# Editing a nanobody against the UPF0102 protein MCA0184

The starting design is a 116-residue nanobody that sits against a helix of MCA0184, a UPF0102 protein from Pseudomonadota, and reaches across the loop and strand that follow.

Target sequence: MAVSGSHRPLTGPQAESWTAEYLTARGLRLIERNYRCRLGEIDLVMAEGATLVFVEVRYRSGKRYGGALASVDRHKCRRLLATAQHYMVEHRVTGAVRLDVVAVSPGAAGPQAEWIRNAIEAQ

Starting design: QLQLVESGGGLVQAGGSMRLSCAASGTSSIFLMGWHRQAPGKQRELVAKIGSGATNYDDSVKGRFTISRDNTKNTVYLQMNSLKVEDTAVYYCAATLLTNLGREYWGQGTQVTVSS

The predicted pose of the binder on its target:
Amino acid sequence: MAVSGSHRPLTGPQAESWTAEYLTARGLRLIERNYRCRLGEIDLVMAEGATLVFVEVRYRSGKRYGGALASVDRHKCRRLLATAQHYMVEHRVTGAVRLDVVAVSPGAAGPQAEWIRNAIEAQ
Amino acid sequence: QLQLVESGGGLVQAGGSMRLSCAASGTSSIFLMGWHRQAPGKQRELVAKIGSGATNYDDSVKGRFTISRDNTKNTVYLQMNSLKVEDTAVYYCAATLLTNLGREYWGQGTQVTVSS
Repeated sequence: MAVSGSHRPLTGPQAESWTAEYLTARGLRLIERNYRCRLGEIDLVMAEGATLVFVEVRYRSGKRYGGALASVDRHKCRRLLATAQHYMVEHRVTGAVRLDVVAVSPGAAGPQAEWIRNAIEAQ
Repeated sequence: QLQLVESGGGLVQAGGSMRLSCAASGTSSIFLMGWHRQAPGKQRELVAKIGSGATNYDDSVKGRFTISRDNTKNTVYLQMNSLKVEDTAVYYCAATLLTNLGREYWGQGTQVTVSS
């Protein structure tokens, strides 16, 4: 990425938009952004073939321990699962679903991603 | 192994009521449950879906059918009121487990026949 003096890190919404483009380039289709209900929120709802994919986008602006999975606590996981369930009821979703995490970080040539498929499991 | 067993089907006159049950055995980790139906010569269609805090219905059954869950018995019900001949179908229970969101489990179905 070109810089003018200094490069600013992505905002949360910019990281979400970047992630949507990143996953689309890899064959996923965007269905909806920023789904919200009383139970929580989901950053991206996408499809990979017949599988519905709920995506949590994490943006790391500095050094941190661990990978993408280390940054998702159990309380957040429970809220994501409850929100995904609400989506599936509201939209009458059937068939296979998956919850993925994408950790976005700055890099020398622009944003970089660590994409963990099926990263969030109940129990 | 998760097993889903539907019951409560049978013959009923138009305008009548019937309650279907779907008992899940072999696990307590149900994520999502729903009812589908398949009429003769038709594709299977979603009738109703229930999660922990929400329900949704196909437009053709809204106001007549109610899906509910007994939290103590791991059982889902479909109360069907004001039945019509076009409700005649095999009714299937389906479920998704918390431990395997990538797989949907199905019962064997129960016949509902609505006579005029």

Residues are numbered sequentially along each chain, not by an antibody convention. Structures and outcomes alike are computed, so every verdict comes from prediction rather than an assay.

All three of the binder's complementarity-determining regions (CDRs) take part. In CDR1, Phe31 and Leu32 rest on the target helix around Leu81, Gln85 and Met88. CDR2 follows the target from Gln85 to Val93, making hydrogen bonds through Lys49, Ser52 and Asn56 and a salt bridge from Asp58 to target Arg92. In CDR3, Leu98, Leu101 and Glu104 meet target Ala122, Val97 and Gly95, respectively.

Each variant is made from, and compared with, the best design so far, called the working design.

## 1. F31L

For the F31L variant, predicted binding deteriorates sharply. Binder Phe31 lies against target Leu81 and Gln85, and its backbone hydrogen-bonds to Gln85. With leucine, the binder cannot be placed reliably. Leucine is still hydrophobic, so the size or flat face of the ring may be what matters. Phe31 stays.

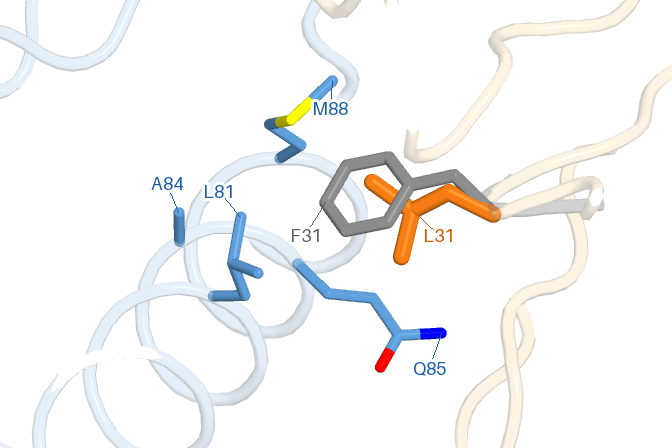
F31L beside target Leu81, Ala84, Gln85 and Met88, with the old side chain gray, the new one orange and target residues blue. Throughout, dashed lines are the polar contacts of just the one model drawn; a bond that most other predictions lack is treated as absent in the text.

## 2. S29R

Variant S29R is predicted to roughly preserve affinity. Neither serine nor the long, positive arginine makes lasting contact with the target from this CDR1 position. Elsewhere, framework Lys62 no longer lies near the like charge of target Arg92, with no evident benefit. The edit is not kept.

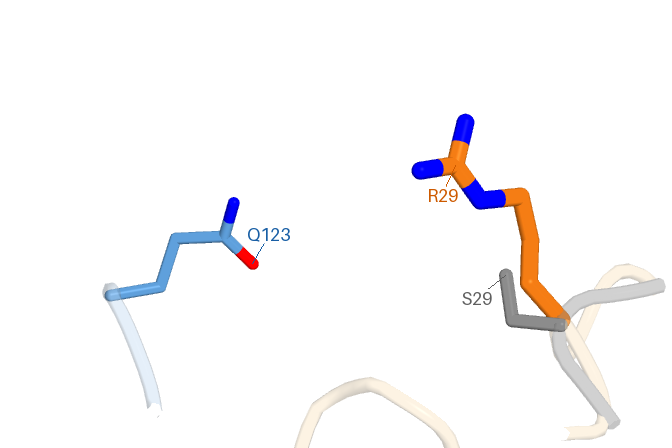
S29R shown with target Gln123.

## 3. F31Y

For F31Y, the predicted outcome is a large loss of affinity. Tyrosine keeps the ring that meets target Leu81 and Gln85 and adds only a hydroxyl, yet no dependable binding arrangement emerges. An aromatic ring is apparently not enough, and the site may lack room or a partner for a polar tip. The edit is dropped.

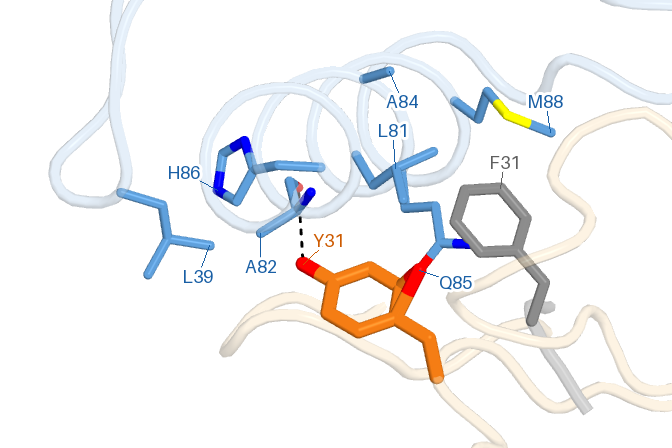
F31Y among target residues including Leu39, Leu81, Ala84, Gln85 and Met88.

## 4. S29T

As a variant of the working design, S29T is expected to bind about equally well. Threonine, like serine, has no regular partner on the target, and binder Lys62 again loses its proximity to target Arg92. Similar results with two very different replacements suggest that position 29 contributes little. Ser29 remains.

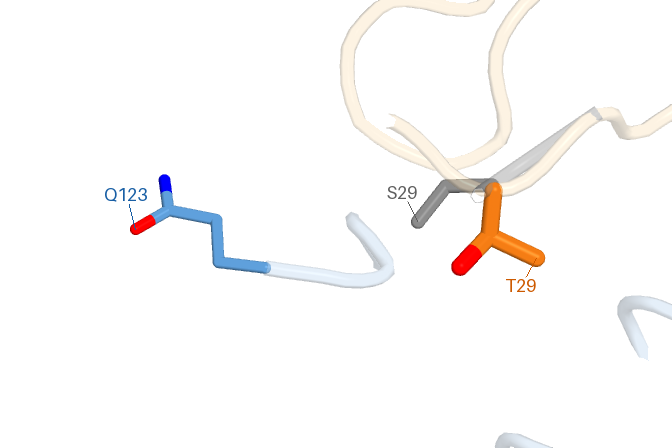
S29T shown with target Gln123.

## 5. F31Q

If F31Q is tested, it is predicted to come out far behind the working design. Glutamine offers a flexible, polar amide where the ring lay on target Leu81 and Gln85, and the binder's position becomes uncertain. The ability to form hydrogen bonds seems a poor substitute for a broad nonpolar surface here. The edit is set aside.

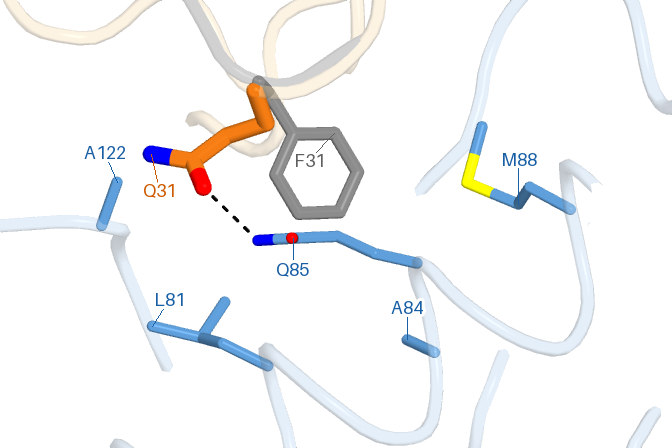
F31Q with target Leu81, Ala84, Gln85, Met88 and Ala122.

## 6. F31V

Once F31V is introduced, the modelled nanobody becomes a much weaker binder. The contacts with target Leu81 and Gln85 give way to a poorly defined complex. Valine is nonpolar but short and branched near the backbone, so it probably cannot cover the same surface. The starting design is still the working design.

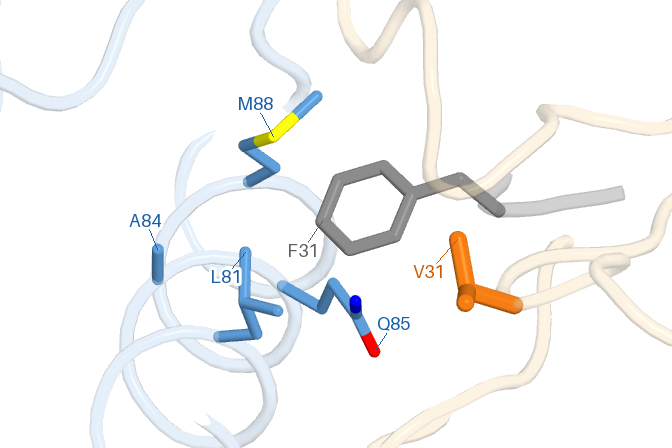
F31V with target Leu81, Ala84, Gln85 and Met88.

## 7. G51F

For the G51F variant, computed binding deteriorates greatly. Gly51 in CDR2 only grazes target Gln85 and Val89, and phenylalanine there leaves the binder without a trustworthy placement. Light contact need not mean spare room: glycine may let CDR2 approach the helix closely, or permit a backbone shape that other residues resist. Gly51 is retained.

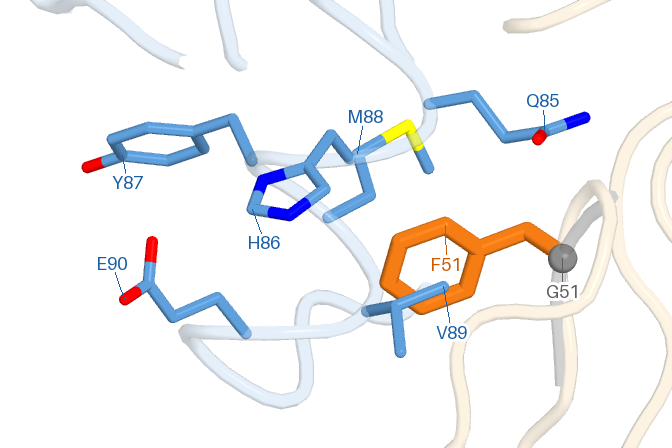
G51F laid onto the earlier design's pose, with target residues Gln85 through Glu90.

## 8. S52T

Variant S52T is predicted to enhance affinity. Ser52 in CDR2 hydrogen-bonds to target Gln85 through both backbone and side chain, and threonine keeps both bonds. Elsewhere, binder Ala54 eases away from target Val89, and binder Lys62 is no longer close to target Arg92.

The contacts do not explain the gain, since the same charge separation accompanies both neutral edits at position 29. One possibility is that threonine's extra methyl group limits rotation and holds the hydroxyl ready for its bond. S52T enters the working design.

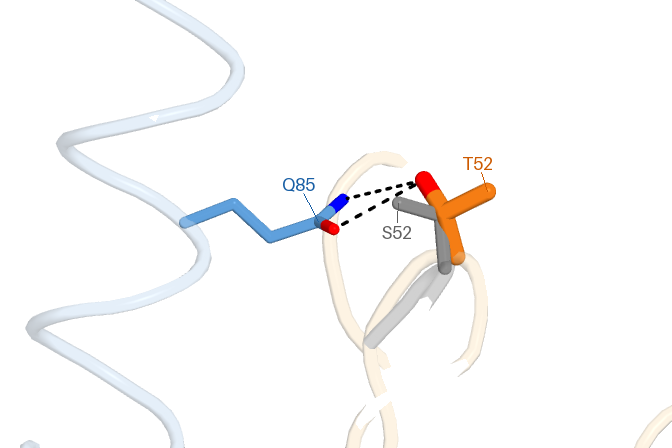
S52T beside target Gln85.

## 9. K49Q

For K49Q, the predicted outcome is a gain of affinity. Lys49 in CDR2 leans on target Val89 and hydrogen-bonds to the backbone of target Val93. Glutamine gives up the first contact and keeps the second. Binder Phe31 now also reaches target Ala84 and Met88, and binder His36 meets target Thr94, while a backbone hydrogen bond from binder Tyr57 to target Arg92 is lost.

A neutral amide can satisfy the target backbone without bringing a positive charge near Arg92, which may let the surfaces settle together. K49Q is carried forward with S52T.

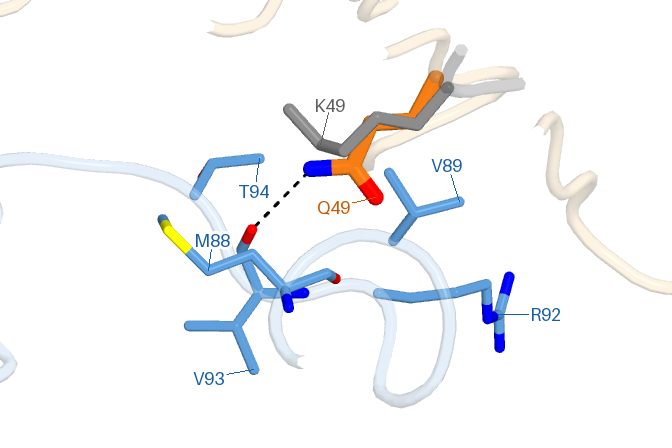
K49Q with target Met88, Val89, Arg92, Val93 and Thr94.

## 10. A54V

As a variant of the working design, A54V is modelled as about an equally effective binder. Ala54 in CDR2 only brushes target Val89, whereas the larger valine rests on both His86 and Val89. The backbone of framework Leu46 also gains a hydrogen bond to target Arg92.

Against this, binder His36 leaves target Thr94, and binder Leu101 and Gly102 lose backbone hydrogen bonds to target Glu121 and Val97, respectively. The gains and losses plausibly cancel, and Ala54 stays.

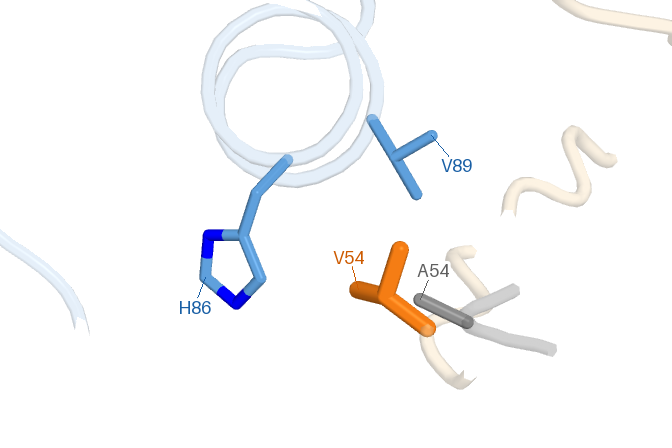
A54V beside target His86 and Val89.

## 11. L98Y

If L98Y is tested, it is expected to come out ahead of the working design. In that design, Leu98 of CDR3 makes only glancing contact with target Glu121. Tyrosine lies against target Ala122 and hydrogen-bonds to target Gln85, so its long ring and terminal hydroxyl appear suited to bridging loop and helix.

Binder Ala54 also regains its contact with target Val89. These gains seem to outweigh the loss of three binder contacts: Phe31 with target Met88, His36 with target Thr94, and the backbone hydrogen bond from Asn100 to target Glu121. L98Y joins the working design.

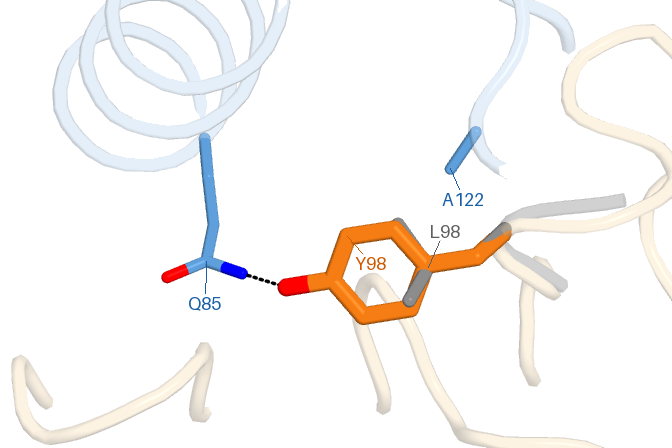
L98Y with target Gln85 and Ala122.

## 12. E104L

Once E104L is introduced, the nanobody is predicted to bind more weakly. Glu104 in CDR3 sits against target Gly95 and hydrogen-bonds to its backbone. Leucine's side chain cannot make that bond and finds no consistent contact. A new backbone hydrogen bond from binder Tyr57 to target Arg92 apparently fails to compensate. This stretch of target loop seems to prefer a polar partner, and Glu104 is kept.

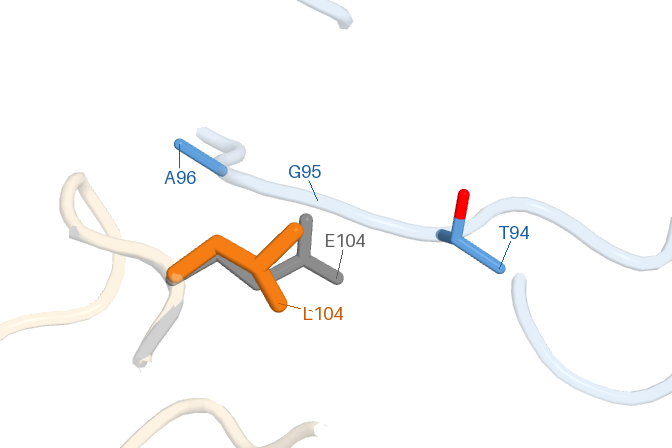
E104L with target Thr94, Gly95 and Ala96.

## 13. F31N

For the F31N variant, predicted binding deteriorates severely. In the working design, binder Phe31 still engages target Leu81 and Gln85, but with asparagine no reliable complex is found. This small amide sacrifices both bulk and nonpolar surface, and the edits already adopted evidently cannot cover the loss. Phe31 remains.

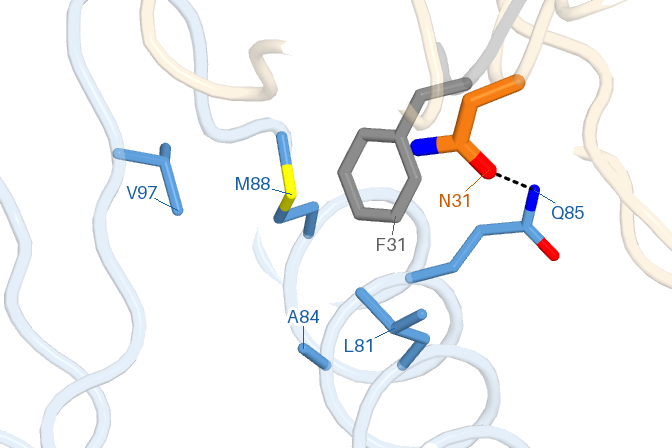
F31N with target Leu81, Ala84, Gln85, Met88 and Val97.

## 14. L101Y

Variant L101Y is predicted to lower affinity greatly. Leu101 in CDR3 pairs backbone to backbone with Val97 on the target strand and nestles against the same residue. With tyrosine, the binding geometry is unresolved. The longer, rigid side chain may crowd the site or bury its hydroxyl unfavorably, disturbing the backbone pairing. The edit is not adopted.

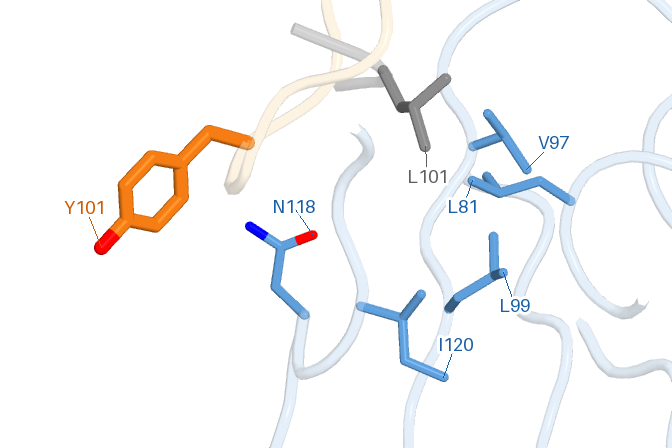
L101Y laid onto the earlier design's pose, with target Leu81, Val97, Leu99, Asn118 and Ile120.

## 15. F31L

For F31L, now made on top of S52T+K49Q+L98Y, the predicted outcome is again a large loss of affinity. Without the ring against target Leu81 and Gln85, the binder once more has no dependable position. The preference for phenylalanine thus holds in both backgrounds, and the working design is unchanged.

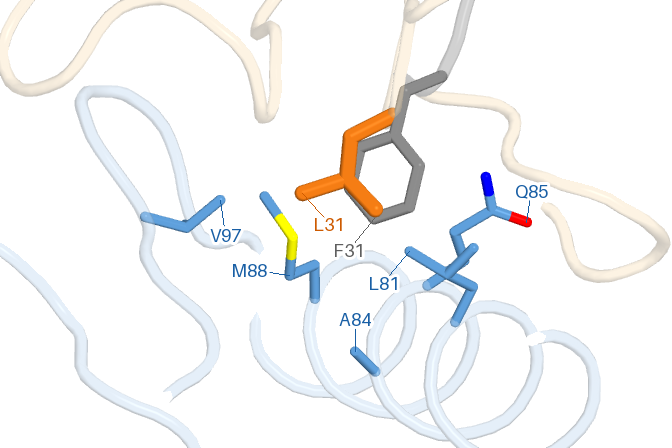
F31L with target Leu81, Ala84, Gln85, Met88 and Val97.

## 16. G51L

As a variant of the working design, G51L is computed to be a far weaker binder. Glycine's faint contact with target Gln85 and Val89 gives way to an uncertain placement. Since an aliphatic side chain fares like the aromatic one, bulk or lost backbone freedom is the likely cause. Gly51 stays.

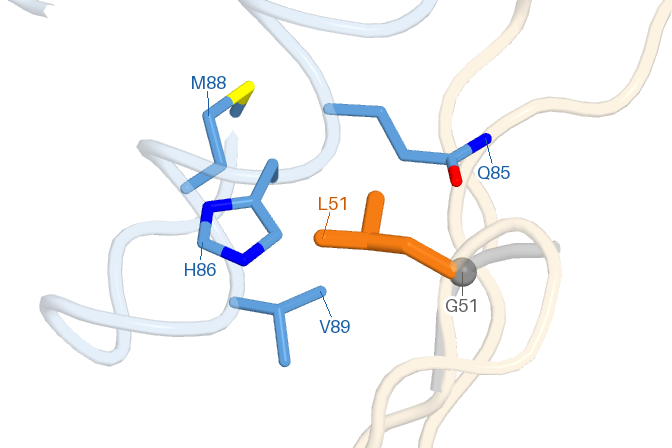
G51L laid onto the earlier design's pose, with target Gln85, His86, Met88 and Val89.

## 17. N56L

If N56L is tested, it is predicted to fall far behind the working design. Asn56 in CDR2 hydrogen-bonds to the backbone of target Val89 and Glu90 and lies against Val89 and Arg92. Leucine is similar in size but has no amide, and it yields no convincing complex. The exposed backbone near the end of the helix probably needs a hydrogen-bonding partner. Asn56 is retained.

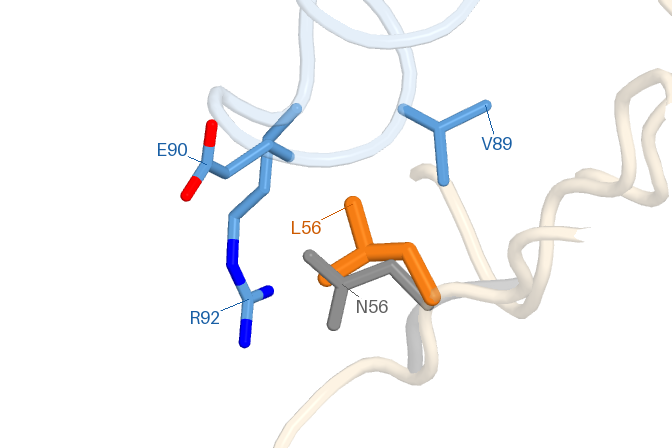
N56L with target Val89, Glu90 and Arg92.

## 18. A54S

Once A54S is introduced, modelled binding becomes neither appreciably tighter nor weaker. Alanine rests on target Val89, while the more polar serine only skims His86 and Val89. Binder Glu104 also loses its packing against target Gly95. These changes appear to cost little, and the working design keeps Ala54.

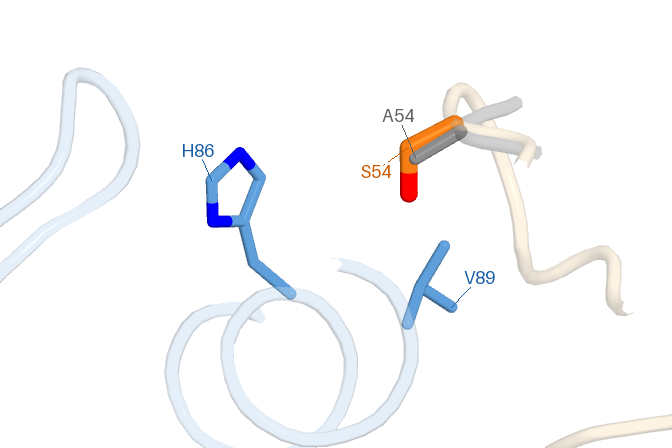
A54S beside target His86 and Val89.

## The final design and what the target favors

The best design overall is K49Q+S52T+L98Y. It has a confidently modelled interface and is predicted to bind far better than the start.

Final design: QLQLVESGGGLVQAGGSMRLSCAASGTSSIFLMGWHRQAPGKQRELVAQIGTGATNYDDSVKGRFTISRDNTKNTVYLQMNSLKVEDTAVYYCAATLYTNLGREYWGQGTQVTVSS

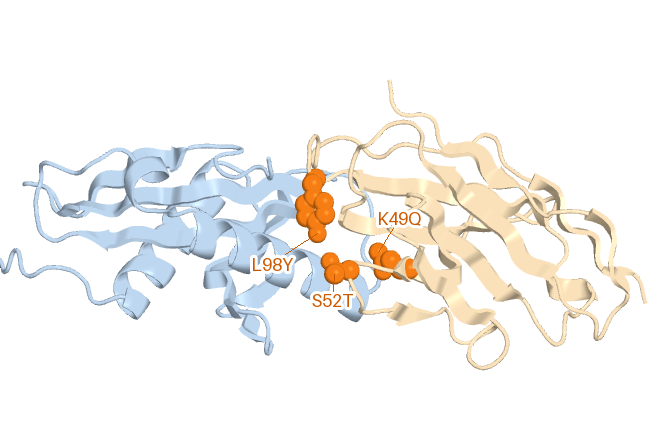
The whole final complex, with the target pale blue, the binder pale orange and the side chains that differ from the start as orange spheres.

The predictions favor a binder with closely fitted nonpolar side chains at two sites: Phe31 on target Leu81 and Gln85, and Leu101 on target Val97. Smaller, polar or hydroxyl-bearing replacements for Phe31 are best avoided, as is tyrosine at 101.

Around these, the favored side chains supply hydrogen bonds. Binder Thr52 and Tyr98 both engage target Gln85, while binder Asn56, Gln49 and Glu104 bond to the target backbone between Val89 and Gly95. Neutral glutamine is preferred to lysine at 49, and leucine is disfavored at 104 and strongly so at 56. Binder Asp58 keeps its salt bridge to target Arg92, although no variant tests its contribution.

Binder positions 29 and 54 accept the replacements tried without benefit. At position 51, beside the target helix, the predictions favor keeping glycine and avoiding bulky side chains.